The target is an HPt domain-containing protein from Chromobacterium. Its binding site is formed almost entirely by helices, which present a mixture of nonpolar side chains, small residues and charged groups, several of them arginines.

Target sequence: MDASETEKRMQALRVQYQIRLLRQLGEMRDLAAQLDGGEADHAIYRALHGHLHKLAGSGGTFGFPELSRRSLRLESLLDDWLSEGLPRMDASMRRQFLSDLYELASLRE

The starting design, a 76-residue minibinder: SRIFRLLREFVRELARENPSINEYAALGFLDYFEEVYGEEGPITEEDVDEILSLLAYAQGVDAEDVKRKFRRFRNR

The predicted pose of the binder on its target:
Amino acid sequence: MDASETEKRMQALRVQYQIRLLRQLGEMRDLAAQLDGGEADHAIYRALHGHLHKLAGSGGTFGFPELSRRSLRLESLLDDWLSEGLPRMDASMRRQFLSDLYELASLRE
Amino acid sequence: SRIFRLLREFVRELARENPSINEYAALGFLDYFEEVYGEEGPITEEDVDEILSLLAYAQGVDAEDVKRKFRRFRNR
Repeated sequence: MDASETEKRMQALRVQYQIRLLRQLGEMRDLAAQLDGGEADHAIYRALHGHLHKLAGSGGTFGFPELSRRSLRLESLLDDWLSEGLPRMDASMRRQFLSDLYELASLRE
Repeated sequence: SRIFRLLREFVRELARENPSINEYAALGFLDYFEEVYGEEGPITEEDVDEILSLLAYAQGVDAEDVKRKFRRFRNR
């Protein structure tokens, strides 16, 4: 595959990535809306972690470096909390996380 | 899938040999393609060559070198 053909393929992939990204951000928003402070939240945070991991790893490659950085930061916070238990997350930290998550999940392009 | 597990092992080895390769980004790239191809059916040898070419392009390294190295890695 020559360089010009490769560049065109990468541009097409960025378009496809954006379509999937909007779907993924919607799923993350729906997950976050289910959080109610109970023990069932643990599974929701694990699902959110999975989404954040994918975005953090792929965003830079497909032309969304800020998305990647924000996702990595939030993924890292969840890593700490999930390994040590959600009771270690204080209310201020949780509010900031959710605010940042909703900001991330509100991206349109 | 078996081929994506192999590709990840290869990427980890490649990044250890060439520090300019961003291992985290390369693994995330493979995760994306595994998700995409899981929706489109079985992966072909042509698909593997395309994935490796695009990975090389994204990392700024030579695609033919990466493909040659993967063929050696796969045959060990």

The binder meets the target with its second and third helices. Each variant is built on the working design, meaning the best one so far, and compared with it; every replacement is in the binder. All structures, and all verdicts on whether binding rises, falls or holds steady, are computed rather than measured.

What happens when Y32G and E39Y are made together in helix 2?

Result: The modelled interface deteriorates. The binder's Y32 originally lies against target Y17, R20 and F62, while its E39 forms a salt bridge with target R20. The variant cannot be placed reliably on the target. Losing either the ring or the charge could be responsible, and glycine also tends to destabilize helices.

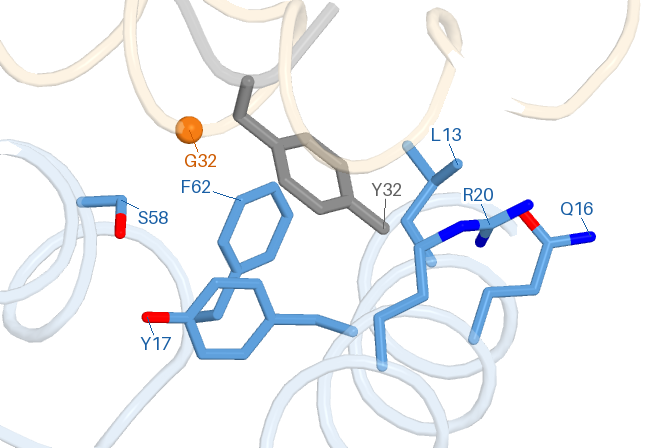
Y32G is shown near target Y17, R20 and F62, with the old side chain in gray, the new residue in orange and target residues in blue. Only one of the repeated predictions is pictured each time, with dashes for its possible hydrogen bonds; only those that persist from model to model count as bonds in the text.

How do Y24Q and G28N fare, earlier in the same helix?

Result: This pair underperforms in silico. In the working design, binder Y24 covers target A56, G57 and L72 and hydrogen-bonds to target E75, while binder G28 just grazes target G57 and S58. No dependable arrangement emerges for the variant. Glutamine may be a poor substitute for the broad ring, or asparagine may crowd a close approach.

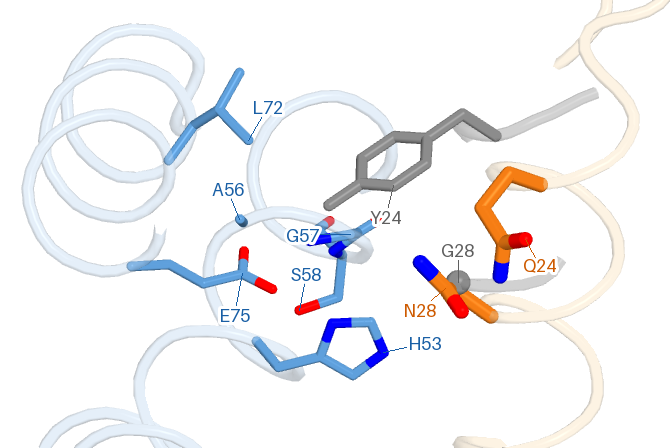
Y24Q and G28N beside target A56, G57, S58, L72 and E75.

What about F33W in helix 2 with A58N in helix 3?

Result: The combination is computed to be unfavorable. Beforehand, binder F33 rests on target L13, and binder A58 brushes target T61. Both replacements add bulk and a polar group, which might fit badly here, but the variant's position is too uncertain to tell.

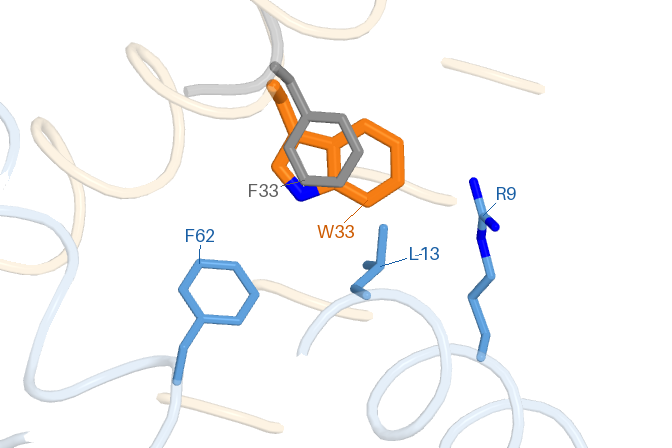
F33W with target R9, L13 and F62.

What does F29R do on its own in helix 2?

Result: It is predicted to be damaging. The binder's F29 sits against target T61 and F62, and with arginine there the complex has no convincing geometry. A likely reason is the cost of burying a charge against a largely nonpolar patch.

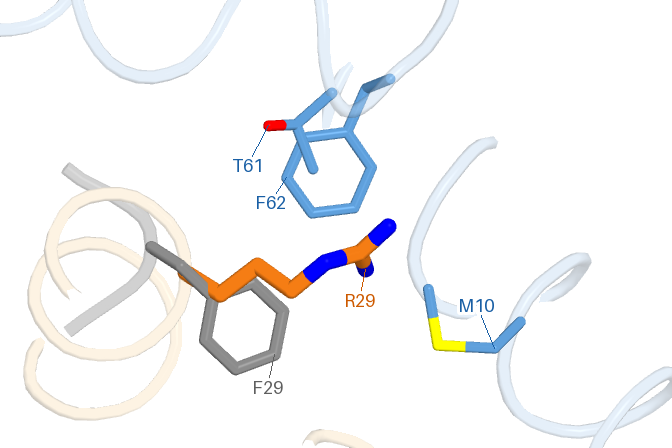
F29R near target M10, T61 and F62.

How does helix 2 respond to Y32R with V36D?

Result: The variant is inferior by the score. Binder Y32 contacts target Y17, R20 and F62, and binder V36 also leans on that arginine. Aspartate could in principle pair with target R20, but no trustworthy placement supports the idea. Exchanging packing surface for charges seems costly, though the two replacements cannot be separated.

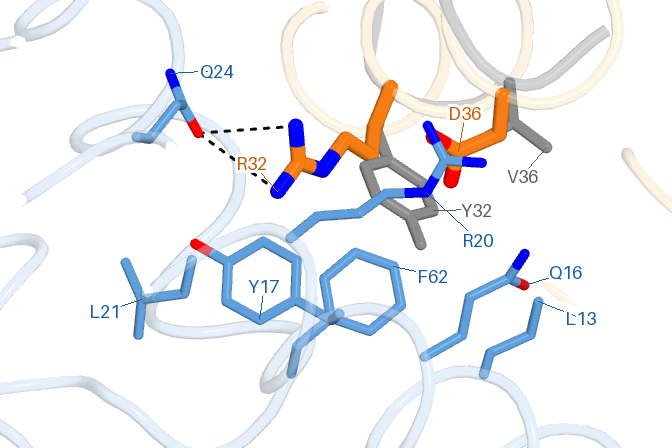
Y32R and V36D among target L13, Y17, R20 and F62.

And Y32F alone?

Result: The modelled interface improves, and Y32F enters the working design. Binder F32 keeps the contacts with target Y17, R20 and F62 and adds target L13, although binder E35 loses its salt bridge to target R20. Only a hydroxyl has been removed, which suggests that this pocket likes an aromatic ring without a polar tip.

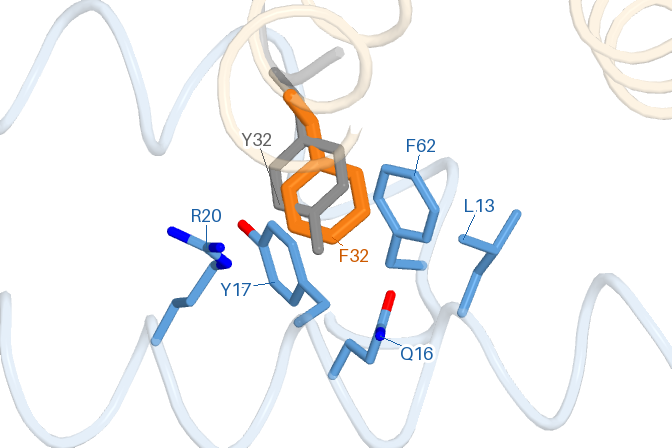
Y32F against target L13, Y17, R20 and F62.

What follows from A25T and G28L, both in helix 2?

Result: The pair underperforms in silico. Binder T25, like the alanine, only skims target G57 and T61, while binder L28 turns glycine's glancing contact into real packing against target G57. Nearby, binder Y24 shifts from target A56 to target H53, hydrogen-bonding to its backbone, and binder E35 regains target R20. These contacts do not clearly explain the decline, though the added bulk may alter how the helix sits.

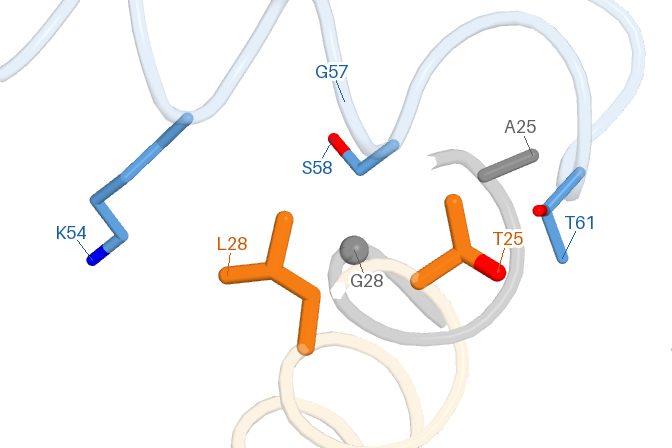
G28L and A25T opposite target G57, S58 and T61.

What if F29A and F32W redistribute bulk along helix 2?

Result: This variant is far superior by the score, and both replacements are carried forward. Binder W32 reaches target Q16 as well as L13, Y17, R20 and F62. Binder A29 keeps target T61 but gives up target F62, which binder F33 takes over as it leaves target L13. The binder's L54 meets target L13, and its E35 pairs with target R20 again. Shrinking one side chain may make room for the larger ring a turn away, but neither replacement is tested alone.

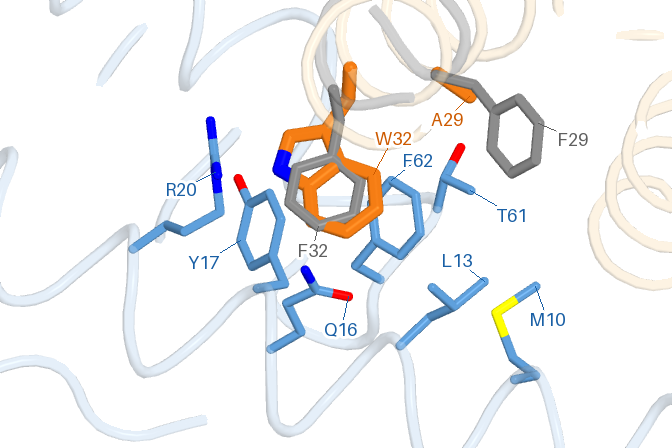
F32W and F29A with target L13, Q16, Y17, R20, T61 and F62.

What is the effect of E39K, a charge reversal late in helix 2?

Result: The modelled interface deteriorates sharply. The salt bridge from binder E39 to target R20 disappears, and the lysine finds no lasting partner. Binder V36 moves from target R20 to target L13, binder W32 loses that leucine, and binder A29 and F33 pick up target F62 and L13 respectively. In this particular design, the glutamate may help keep the surrounding packing in place.

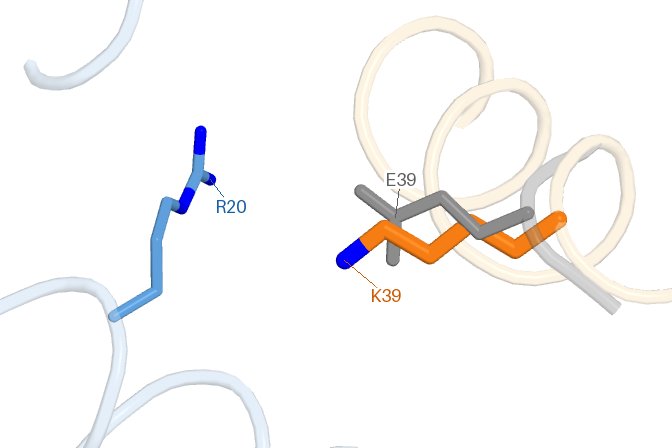
E39K next to target R20.

How do E35R in helix 2 and K67N in helix 4 compare with the working design?

Result: They are predicted to be tolerated, with no real gain, and are not kept. Binder E35 has salt bridges to target R20 and K54, whereas the arginine simply lies against target K54. Binder K67 hardly reaches target M1, and the asparagine makes no consistent contact. The original interactions appear dispensable here.

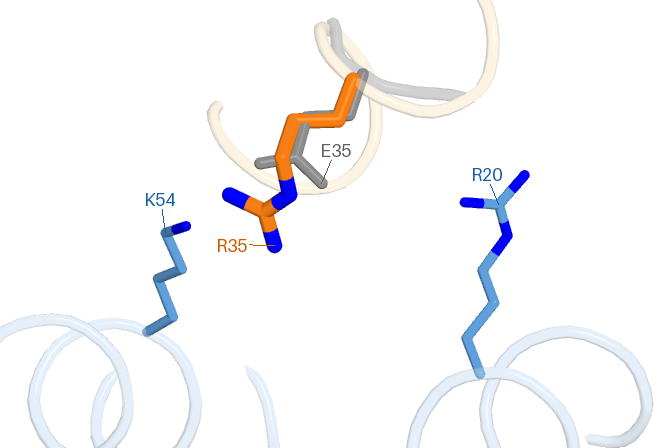
E35R with target R20 and K54.

What comes of F33Q in helix 2 together with E50M in helix 3?

Result: The pair is computed to be strongly unfavorable. In the working design, binder F33 contacts target F62, while binder E50 lies along target M1 and R9 and forms a salt bridge with the latter. The variant yields no reliable complex to inspect. A polar glutamine in the nonpolar center is a plausible cause, but methionine may contribute too.

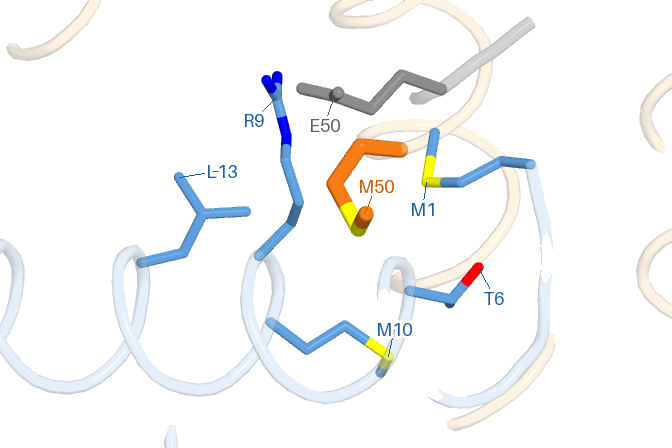
E50M near target M1, T6, R9 and M10.

And F33L with E50V, at those same positions?

Result: This variant outperforms the working design in silico and takes its place. Binder L33 touches both L13 and F62 of the target. Binder V50 gives up the salt bridge but retains target M1 and R9 and adds target M10. Around it, binder D47 pairs with target R9, binder E46 meets target M1, and binder S53 meets target M10.

Some contacts go: binder W32 with target L13, binder E35 with target R20, and a hydrogen bond from binder Y37 to target R9. Compact nonpolar side chains seem to suit this surface, although the credit belongs to the pair.

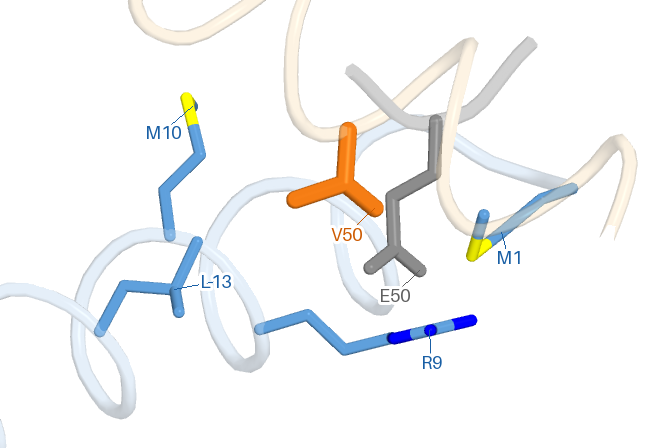
E50V beside target M1, R9, M10 and L13.

What does E40R do at the end of helix 2?

Result: The computed effect is neutral, so the working design stays. Binder E40 scarcely contacts target Q16, and the arginine forms a hydrogen bond to it. Meanwhile, binder D47 loses its salt bridge to target R9 and binder V50 loses target M1, perhaps offsetting the new bond.

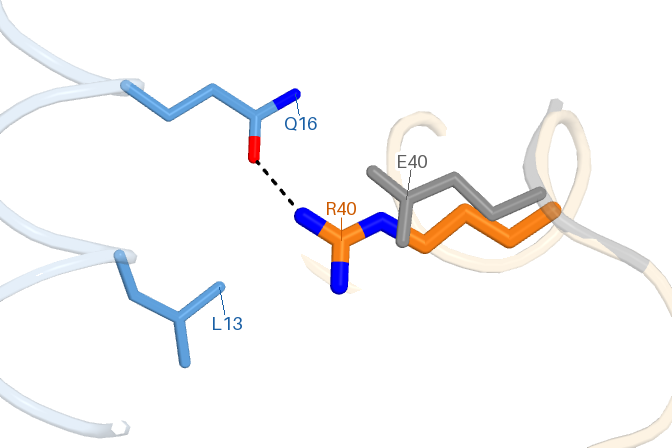
E40R with target L13 and Q16.

What happens when E35R and E39R both reverse charges on helix 2?

Result: The variant is about level by the score and is not adopted. The salt bridges from binder E35 to target K54 and from binder E39 to target R20 vanish. Binder R35 makes only faint contact with the lysine, binder R39 sits near the like-charged target R20, and binder Y24 loses its hydrogen bond to target E75.

The contacts do not explain why this costs so little. Set beside E39K, it suggests that the price of a positive charge at binder position 39 depends on the side chain or its surroundings.

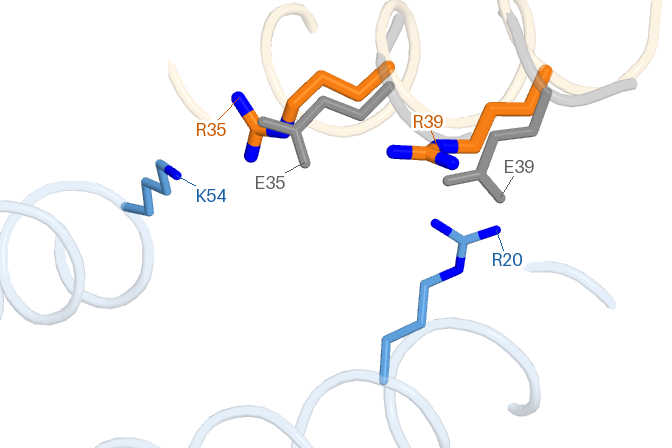
E35R and E39R near target R20 and K54.

How does S53D fare in helix 3?

Result: It is predicted to be damaging. Binder S53 rests against target M10, whereas the aspartate contacts target T6 instead. A carboxylate is harder to strip of water than a hydroxyl, so it is probably a less suitable neighbor for methionine.

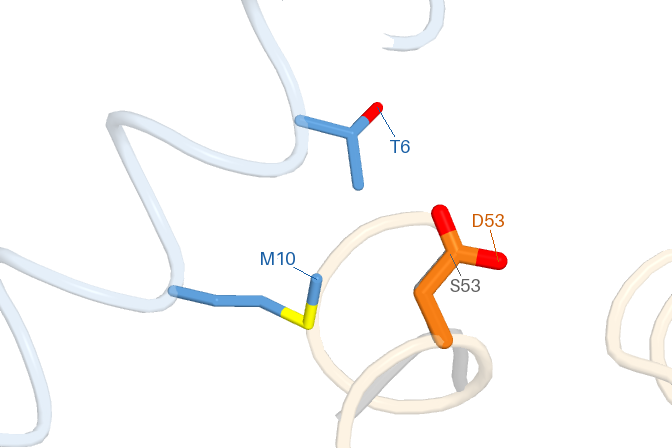
S53D with target T6 and M10.

What about A25N in helix 2 with E46W in helix 3?

Result: The modelled interface holds steady, and neither replacement is retained. Binder N25 makes a backbone hydrogen bond with target T61, which the alanine only brushed. Binder W46 extends beyond the glutamate's contact with target M1 to target E5, T6 and R9, hydrogen-bonding to the threonine.

Binder E40, V50 and Y57 gain target R9, T6 and M10 respectively, but binder Y24, D47 and V50 lose their links to target E75, R9 and M1. A wider spread of contacts need not bring stronger predicted binding.

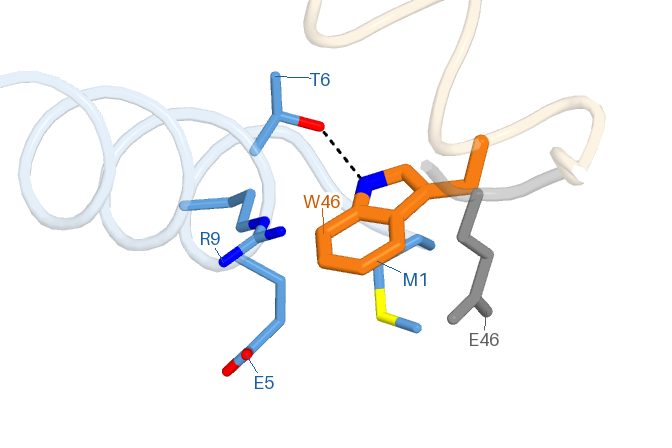
E46W among target M1, E5, T6 and R9.

Where do A29L in helix 2 and V50T in helix 3 lead?

Result: The variant underperforms in silico. Binder L29 contacts target S58 and F62 in place of target T61, while binder L33 loses target F62. Binder Y24 shifts from target G57 toward target H53, L72 and E75. Binder T50 keeps target R9 and M10 but loses target M1. Leucine may crowd its neighbors, or threonine's hydroxyl may suit the site less than valine's methyl.

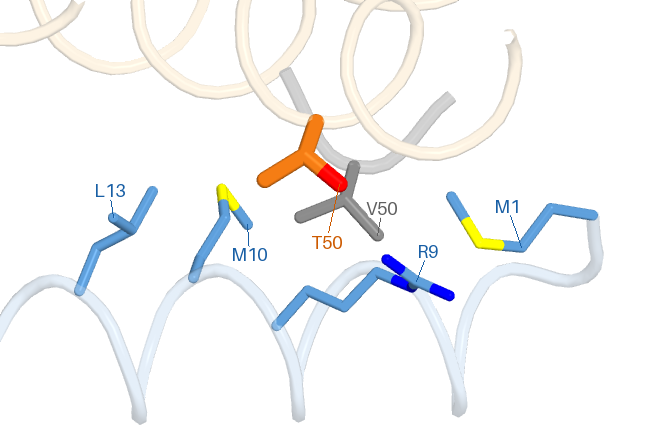
V50T near target M1, R9, M10 and L13.

The best design overall carries F29A, Y32W, F33L and E50V relative to the start. It is far superior to the start by the score, and its interface is predicted with confidence.

Final sequence: SRIFRLLREFVRELARENPSINEYAALGALDWLEEVYGEEGPITEEDVDVILSLLAYAQGVDAEDVKRKFRRFRNR

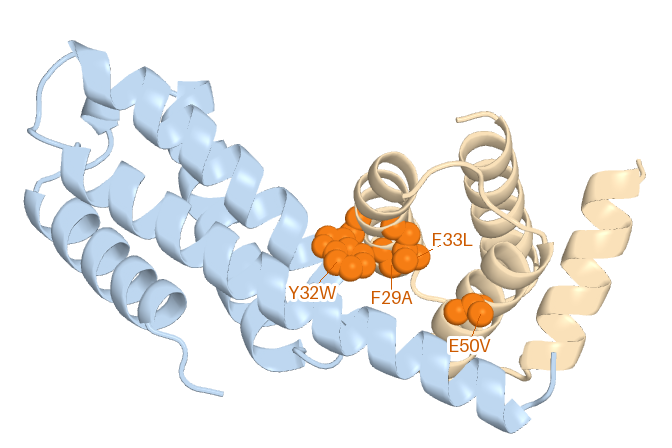
The whole final complex, with the target in pale blue, the binder in pale orange and side chains that differ from the start as orange spheres.

The predictions favor a binder with a closely fitted nonpolar center. On helix 2, that means a large aromatic at position 32, against target Q16, Y17, R20 and F62. Tryptophan does best, in company with a small alanine at binder position 29 over target T61. Binder L33, against target L13 and F62, is favored together with binder V50, against target M1, R9 and M10.

Around this center, the favored binder keeps Y24 over target A56 and G57, a small residue at position 28, and an uncharged S53 beside target M10. Its V36, L54 and A58 supply further packing, though their individual roles are untested. Binder E35, E39 and D47 pair with target K54, R20 and R9. Each of these bridges can be lost in some setting at little predicted cost, but glutamate remains the safer choice at position 39, where lysine fares very poorly.

Above all, the predictions argue against charged or strongly polar side chains at binder positions 29, 32 and 33, against removing the rings at 24 and 32, against added bulk at 28, and against aspartate at 53.